Designing a minibinder against the tail terminator

Our target is the tail terminator, with this sequence: MMTIEDIKDMLYKKATAVFPGMPTYKDKHPTYKKKHVPERIVVNVLGMTNTPWSKGYANVNIFVPYDPNVNYPAPNSARLNEIQKIAEKAFFKGYFEYEGHKGTYTIDELSTEEDPETDSYFVNVRLFFKVANFKLR

We start from this 74-residue minibinder: SLLDEYAGLEVKMEQDFANLSKAGEKLAAAEKAGPDPKAVYAEFSKFHDDFNDTDDKGDALSKDPEYIRLKAQS

The predicted pose of the binder on its target:
């Protein structure tokens, strides 16, 4: 049976493959100095029910610093749009096997949200995942 | 009965997932091989939809007041 940490690890690996070279973190990214915030990804899991199928929601959040060409906190809309298109294609319908467990996910919701603490906007890819538990059940 | 219908959906869920798993493995192999996997993706997408449609039906049935009443009696 997959744990919450196993789901995070599976999504960490997927996100890293989809966005090579972009730093990926589970739950929280490092603290940054202002004006030096990079693009980065944070994955987390909101919870999981334990039935014959384990089901839950997860986030893949892809962060983009503010538009560098203006002097106010504006989204980098072209980059956010590019990122959303890549993420949509990569996560739209998923199948995975991780440490002998098989499962699926779908995109439950996509949004763009501001994180003013890090002078960034992020694309939130909310996934609904389902993992088969019946191998040992 | 609704209990029998739910049991049938559980069996179908396992069958649909077996099909989805095979199609997912094919898709992963085709993507590594490098050719455009459009036909393989279409088959994967179909089985992905079938599995989720069956799960949606099971979820809806599990919330039906008559099912809940019958289940509590069993």
């Amino acid at each position: 049976m997959m744990t919450i940490e196993d789901i995070k690890d599976m999504l960490y690996k997927k996100a890293t493959a989809v966005f090579p070279g972009m730093p990926t973190y589970k739950d929280k990214h490092p603290t940054y100095k202002k004006k030096h915030v990079p693009e980065r990804i944070v994955v987390n899991v909101l919870g999981m029910t334990n039935t014959p199928w384990s089901k839950g929601y997860a986030n893949v959040n892809i962060f983009v610093p503010y538009d560098p060409n203006v002097n106010y906190p504006a989204p980098n809309s072209a980059r956010l749009n590019e990122i959303q298109k890549i993420a949509e294609k990569a996560f739209f319908k998923g199948y995975f096997e991780y440490e002998g467990h098989k499962g699926t996910y779908t995109i439950d919701e996509l949004s763009t949200e501001e994180d003013p603490e890090t002078d960034s906007y992020f694309v939130n890819v909310r996934l609904f995942f389902k993992v088969a538990n019946f191998k040992l059940r | 009965s609704l209990l029998d219908e739910y049991a049938g959906l559980e069996v179908k869920m396992e069958q649909d997932f077996a099909n989805l798993s095979k199609a997912g493995e094919k898709l992963a192999a085709a993507e590594k091989a490098g050719p455009d996997p459009k036909a393989v993706y279409a088959e994967f997408s179909k089985f992905h939809d079938d599995f989720n449609d069956t799960d949606d039906k099971g979820d809806a049935l599990s919330k039906d007041p008559e099912y809940i009443r019958l289940k509590a009696q069993s």

The site is mostly beta strand, and two binder helices lie against it. On helix 1, binder Met13 and Phe17 meet target Trp53, with Phe17 also covering target Lys102 to Thr104 and Ala132. On helix 2, binder His48 hydrogen-bonds to the target backbone at Gly94 and Tyr105, while aspartates pair with target Lys93, Lys55 and Lys130.

All the structures and outcomes here are computed predictions, unchecked by experiment. We compare each trial with the reference, the best design up to that point.

1. As a variant of the reference, Ser21Phe with Phe44Lys and Ser45Tyr is predicted to be a far weaker binder. In the reference, binder Ser21 and Phe44 rest on target Tyr95, and Phe44 and Ser45 engage target Lys93. The variant cannot be placed reliably, so we can only suspect crowding by the new rings, or repulsion between the new lysine and Lys93.

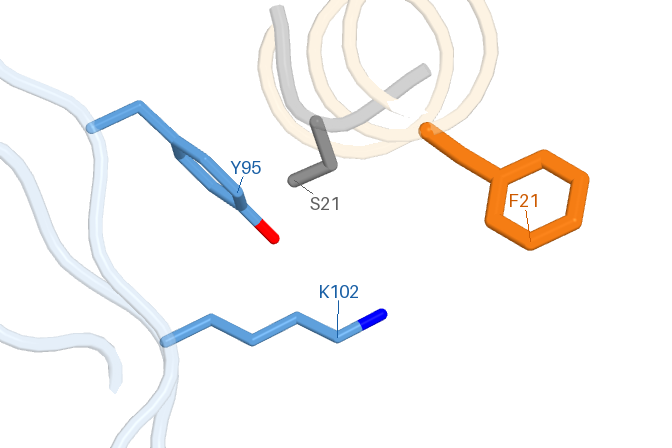
Ser21Phe, laid onto the reference pose near target Tyr95 and Lys102, with the old side chain gray, the new one orange and target residues blue. The close-ups each come from a single predicted structure, whose polar contacts are dashed; only those that persist from model to model count as bonds in the text.

2. With Glu14Asn, Asp49Gly and Phe51Val, the modelled association deteriorates. On helix 2, Gly49 gives up the salt bridge to target Lys93, and Val51 only grazes target Thr104, where the ring spanned Trp53, Thr104 and Lys130. The binder shifts and its Asn14 reaches target Phe134 and Leu136, apparently too little compensation.

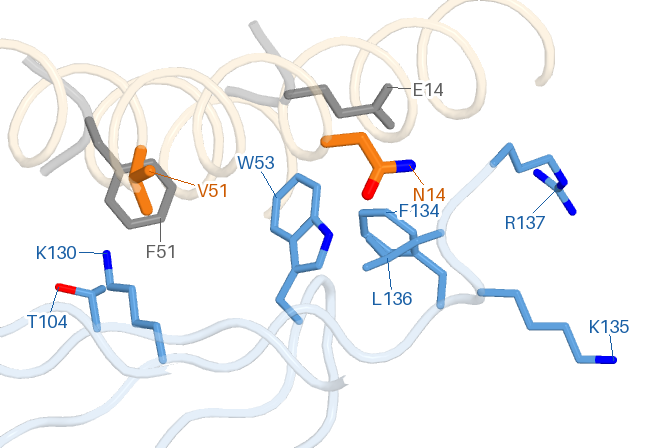
Phe51Val and Glu14Asn, with target Trp53, Thr104, Lys130, Phe134 and Leu136.

3. Predicted binding strength for the Met13Phe and Phe17Trp variant is lower than for the reference. Binder Phe13 adds contact with target Phe134, but Trp17 loses target Trp53 and Thr104, as does binder Phe51. The larger side chains on helix 1 may disturb packing that the helices share.

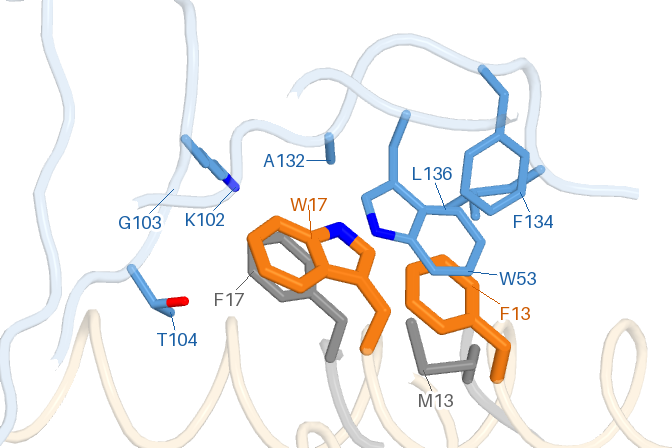
Phe17Trp and Met13Phe, with target Trp53, Lys102, Thr104 and Phe134.

4. Phe17Tyr with Gly24Phe makes computed binding far weaker. Binder Tyr17 hydrogen-bonds to the target backbone at Lys102 and Gly103, and Phe24 settles against target Tyr95. Yet the binder moves, breaking the salt bridge from its Glu25 to Lys102 and parting its Phe51 from target Lys130. New hydrogen bonds, then, do not guarantee a gain.

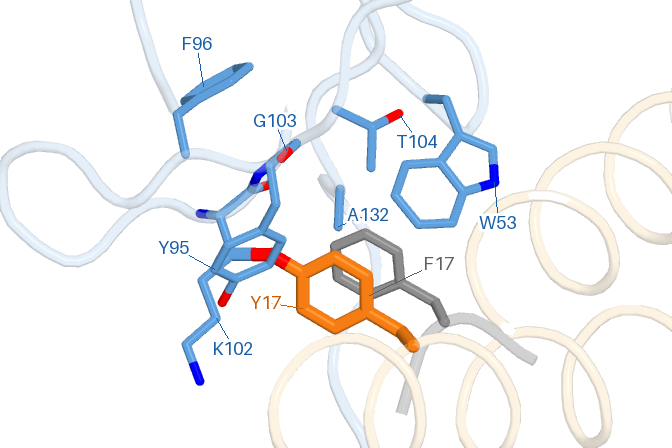
Phe17Tyr, with target Trp53, Tyr95, Lys102 and Gly103.

5. For Phe17Trp, Glu25Tyr and His48Tyr, predicted affinity is lower than the reference's. Binder Tyr25 cannot keep the salt bridge to target Lys102. Binder Tyr48 lies against target Lys93, Thr104 and Thr106 but lacks the histidine's backbone hydrogen bonds. Aromatic bulk seems a poor exchange for these polar links.

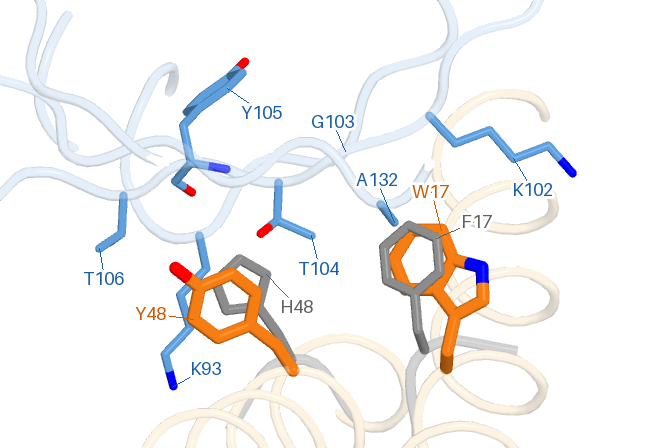
Phe17Trp and His48Tyr, with target Lys93, Lys102, Thr104 and Thr106.

6. The binder with Leu20Ser and His48Gln is expected to bind far less avidly than the reference. It finds no dependable position, leaving only the old contacts to guide us. Serine probably cannot cover target Thr104 as leucine does, and flexible glutamine may not reproduce the histidine's bonds to the target backbone.

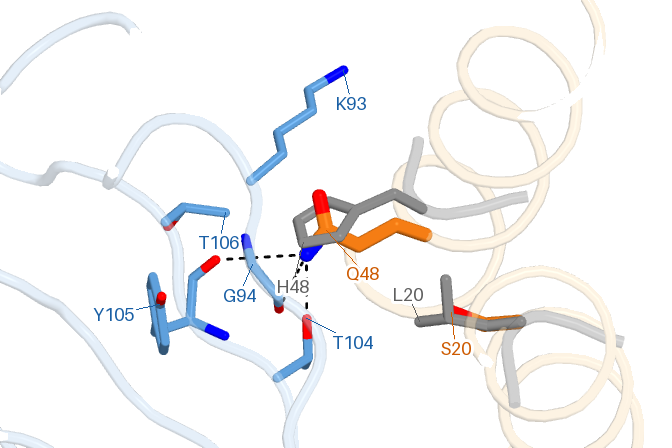
His48Gln and Leu20Ser, with target Lys93, Gly94, Thr104 and Tyr105.

7. As a variant of the reference, Gly8Arg with Phe44Glu and Asp55Phe is predicted to be a far stronger binder. On helix 2, Phe55 trades the aspartate's salt bridges for broad packing against target Trp53, Ser54, Lys55, Lys130 and Val131. Remember that lysines have long hydrocarbon stems, which can cradle a ring. The pose shifts, bringing binder Tyr6 to Trp53 and binder Glu10 to target Phe134. Binder Arg8 makes no lasting contact and Glu44 only brushes the target, so Phe55 is the likeliest contributor, though the trial does not isolate it. All three substitutions enter the new reference.

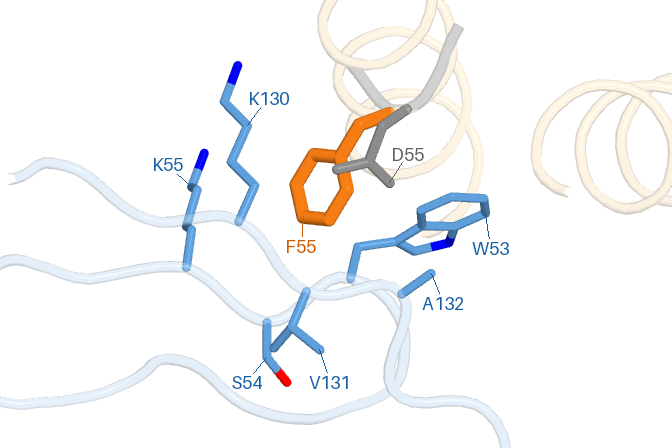
Asp55Phe, with the old binder laid onto the new pose beside target Trp53, Ser54, Lys55, Lys130 and Val131.

8. With Leu20Val and Phe55Tyr, the predicted association weakens. Binder Val20 still meets target Tyr95, the leucine's partner in the new pose. Binder Tyr55 hydrogen-bonds to the target backbone at Trp53 and Ser54 but stops packing against Ser54 and Lys55, and binder Gly58 loses its backbone bond to Trp53. The hydroxyl may unseat the ring, though the shorter valine could also matter.

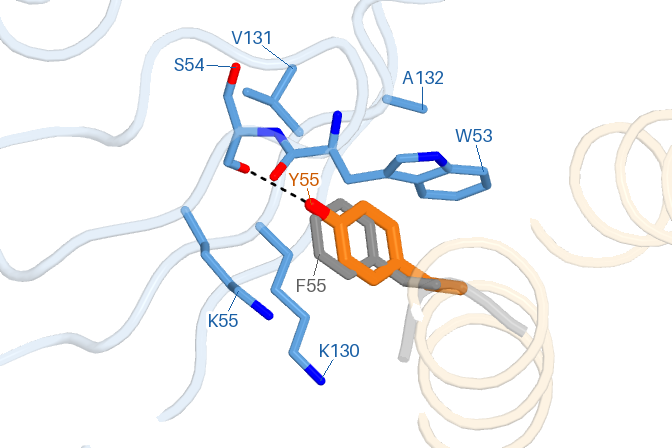
Phe55Tyr, with target Trp53, Ser54, Lys55 and Lys130.

9. Computed binding strength for the Glu10Leu and Gly58Leu variant is about level with the reference. Both leucines reach target Trp53, but the backbone bond from binder position 58 goes, as does the contact of binder Phe55 with target Ser54. Gains and losses may cancel, and we keep the reference.

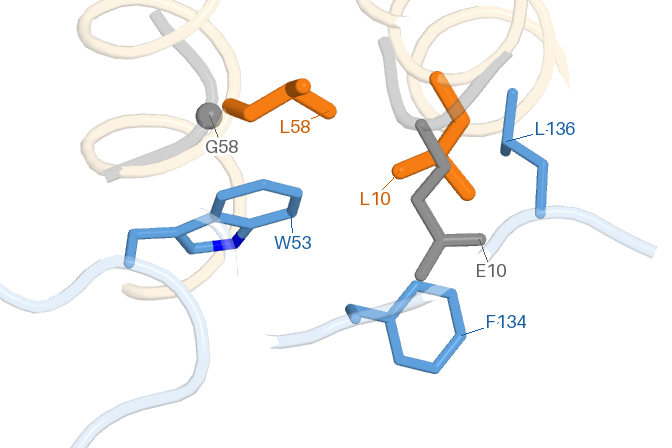
Glu10Leu and Gly58Leu, with target Trp53, Phe134 and Leu136.

10. Together, Phe17Trp, Leu20Val and His48Tyr make predicted binding weaker. Binder positions 17 and 20 keep their partners. Binder Tyr48 retains the backbone bond to target Tyr105 but loses the one to Gly94, and binder Phe55 leaves target Lys55. Again, tyrosine seems to fit this stretch of backbone less well than histidine.

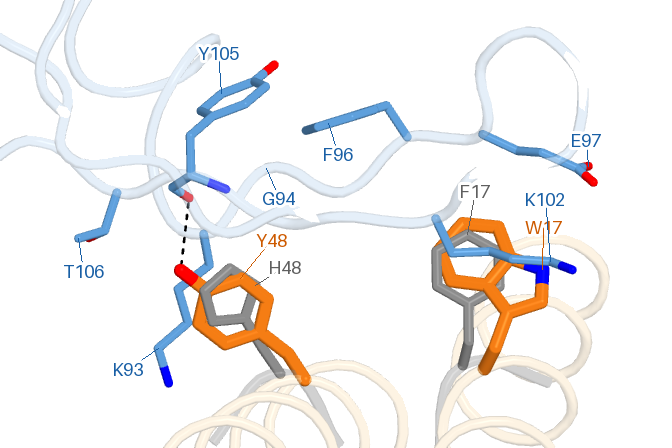
His48Tyr and Phe17Trp, with target Gly94, Phe96, Lys102 and Tyr105.

11. For Ser45Val, Phe47Arg and Lys63Gln, modelled affinity is higher than the reference's. On helix 2, Val45 replaces a hydrogen bond to target Lys93 with packing against Phe92 and Lys93. Binder Gln63 removes a positive charge near target Lys55, while position 47 makes no stable contact before or after. Added nonpolar contact and reduced repulsion could both help, and we carry all three substitutions forward.

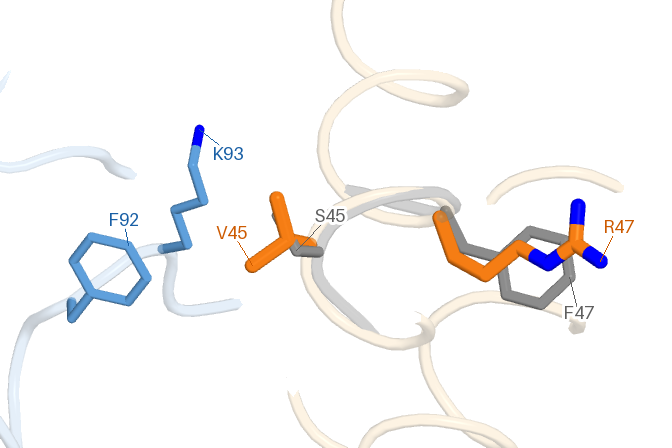
Ser45Val and Phe47Arg, with target Phe92 and Lys93.

12. The binder with Met13Ile and Phe51Ile is expected to bind far less avidly than the reference. Binder Met13 normally lies against target Trp53 and Phe134, and Phe51 against target Gly103 and Thr104. The variant yields no trustworthy pose. Isoleucine is hydrophobic too, which suggests that reach and shape matter at one or both positions.

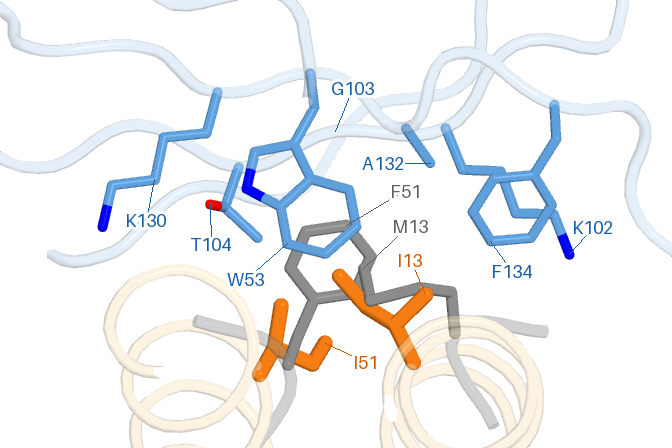
Met13Ile and Phe51Ile, with target Trp53, Gly103, Thr104 and Phe134.

13. As a variant of the reference, Glu10Phe with Gly24Asp and His48Asn is a far weaker binder in the prediction. Binder Phe10 stays on target Phe134, and Asp24 gains a hydrogen bond to target Tyr95. Binder Asn48 bonds to the target backbone at Lys93 and Gly94 but lets go of Thr104 and Tyr105, perhaps because it is shorter. Binder Glu14 also loses its salt bridge to target Lys102.

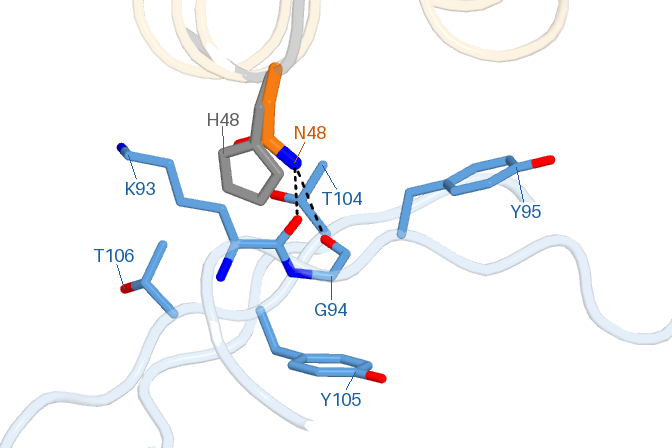
His48Asn, with target Lys93, Gly94, Thr104 and Tyr105.

14. With Glu44Asp, Asn52Lys and Gln63Asn, the computed association deteriorates. Binder positions 44 and 63 lose only glancing contacts. Binder Lys52 gives up a hydrogen bond to target Thr104 and sits close to target Lys130. That repulsion may be why binder His48 also loses its bonds to the target backbone.

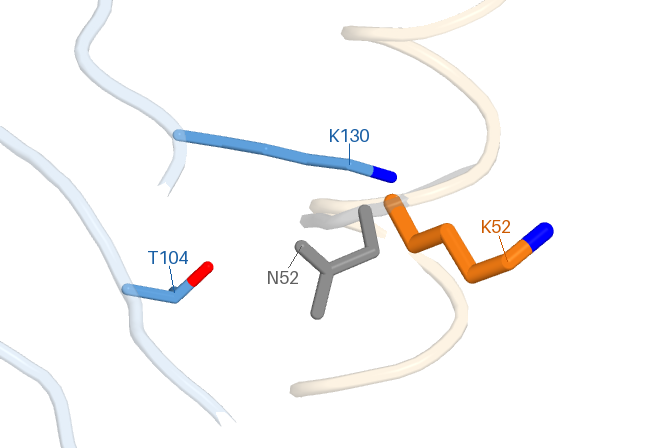
Asn52Lys, with target Thr104 and Lys130.

15. Predicted binding strength for the Phe51Glu, Phe55Asp and Asp59Tyr variant is far lower than for the reference. No reliable arrangement emerges. Carboxylates replace the rings that cover the target around Thr104 and Trp53, and tyrosine cannot keep the salt bridge from binder Asp59 to target Lys55. Helix 2 plausibly loses much of its grip.

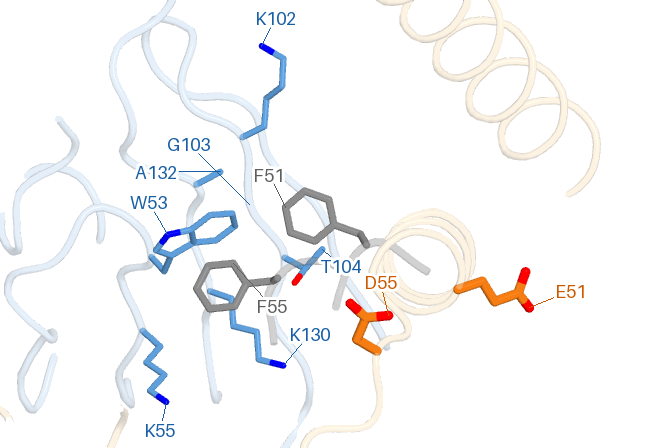
Phe55Asp and Phe51Glu, laid onto the reference pose near target Trp53, Lys55, Thr104 and Lys130.

16. Pro35Lys with Tyr41Phe makes modelled binding stronger. Binder position 35, in a loop, has no persistent target contact either way, and position 41, on helix 2, rests against target Phe92 with or without its hydroxyl. The contacts do not explain this gain. Both substitutions join the reference.

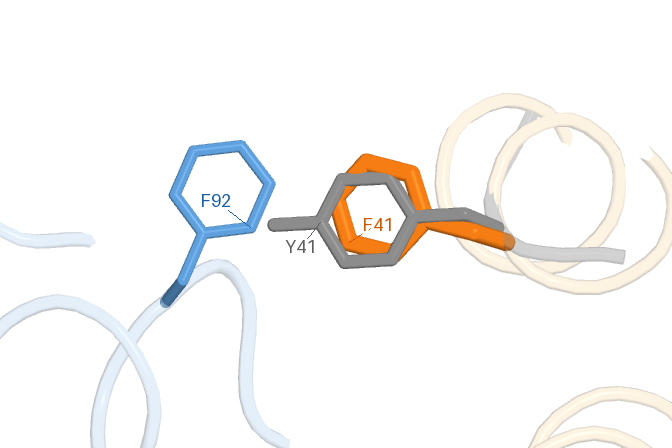
Tyr41Phe, with target Phe92.

17. For Phe17Asn and Ser62Glu, predicted affinity is far lower than the reference's. Binder Phe17 spans target Tyr95, Phe96, Glu97 and Lys102, whereas asparagine reaches only Lys102, and the salt bridge from binder Glu14 to that lysine disappears. Binder Glu62 gains packing and a hydrogen bond at target Trp53, which seemingly cannot make up for the ring.

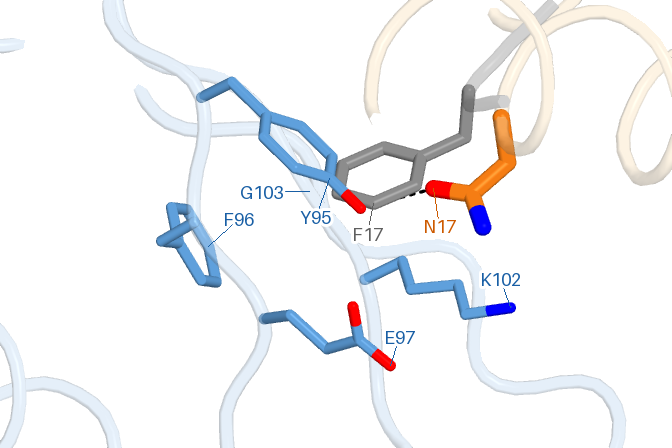
Phe17Asn, with target Tyr95, Phe96, Glu97 and Lys102.

Our best design is therefore the one from trial 16, predicted to bind far better than the start. It carries Gly8Arg, Pro35Lys, Tyr41Phe, Phe44Glu, Ser45Val, Phe47Arg, Asp55Phe and Lys63Gln, and its modelled interface is a confident one.

Here is its sequence: SLLDEYARLEVKMEQDFANLSKAGEKLAAAEKAGKDPKAVFAEEVKRHDDFNDTFDKGDALSQDPEYIRLKAQS

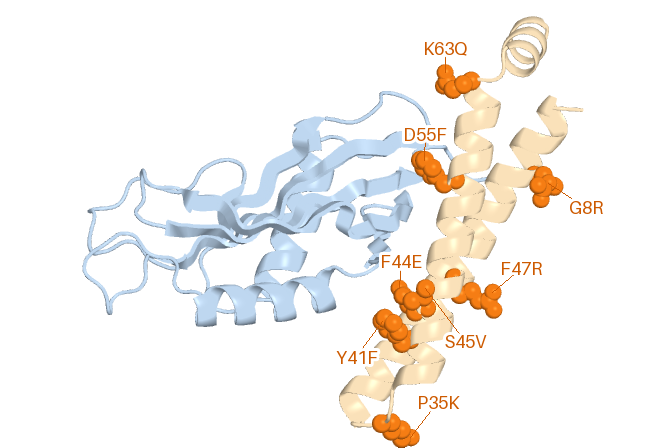
The final complex, with the target pale blue, the binder pale orange and side chains that differ from the start as orange spheres.

So what does this target want from a binder? The substitutions come in groups, so preferences at single positions are inferences. The predictions favor phenylalanine at binder positions 17, 51 and 55, lying respectively on target Tyr95 to Glu97, on Gly103 and Thr104, and among Trp53, Lys55 and Lys130. They favor histidine at binder position 48, bonded to the target backbone at Gly94 and Tyr105.

Around this core, they favor nonpolar side chains: binder Met13 on target Trp53 and Phe134, binder Leu20 on target Tyr95, and binder Phe41 and Val45 by target Phe92 and Lys93. Acidic partners suit the target's lysines, with binder Glu14, Asp49, Asp56 and Asp59 pairing with Lys102, Lys93, Lys130 and Lys55 in turn.

The predictions disfavor positive charge beside target Lys55 or Lys130, larger or more polar residues at binder position 17, replacing the histidine at 48, and losing the rings at 51 and 55. Above all, extra contacts seldom pay in these models when they displace the central ones.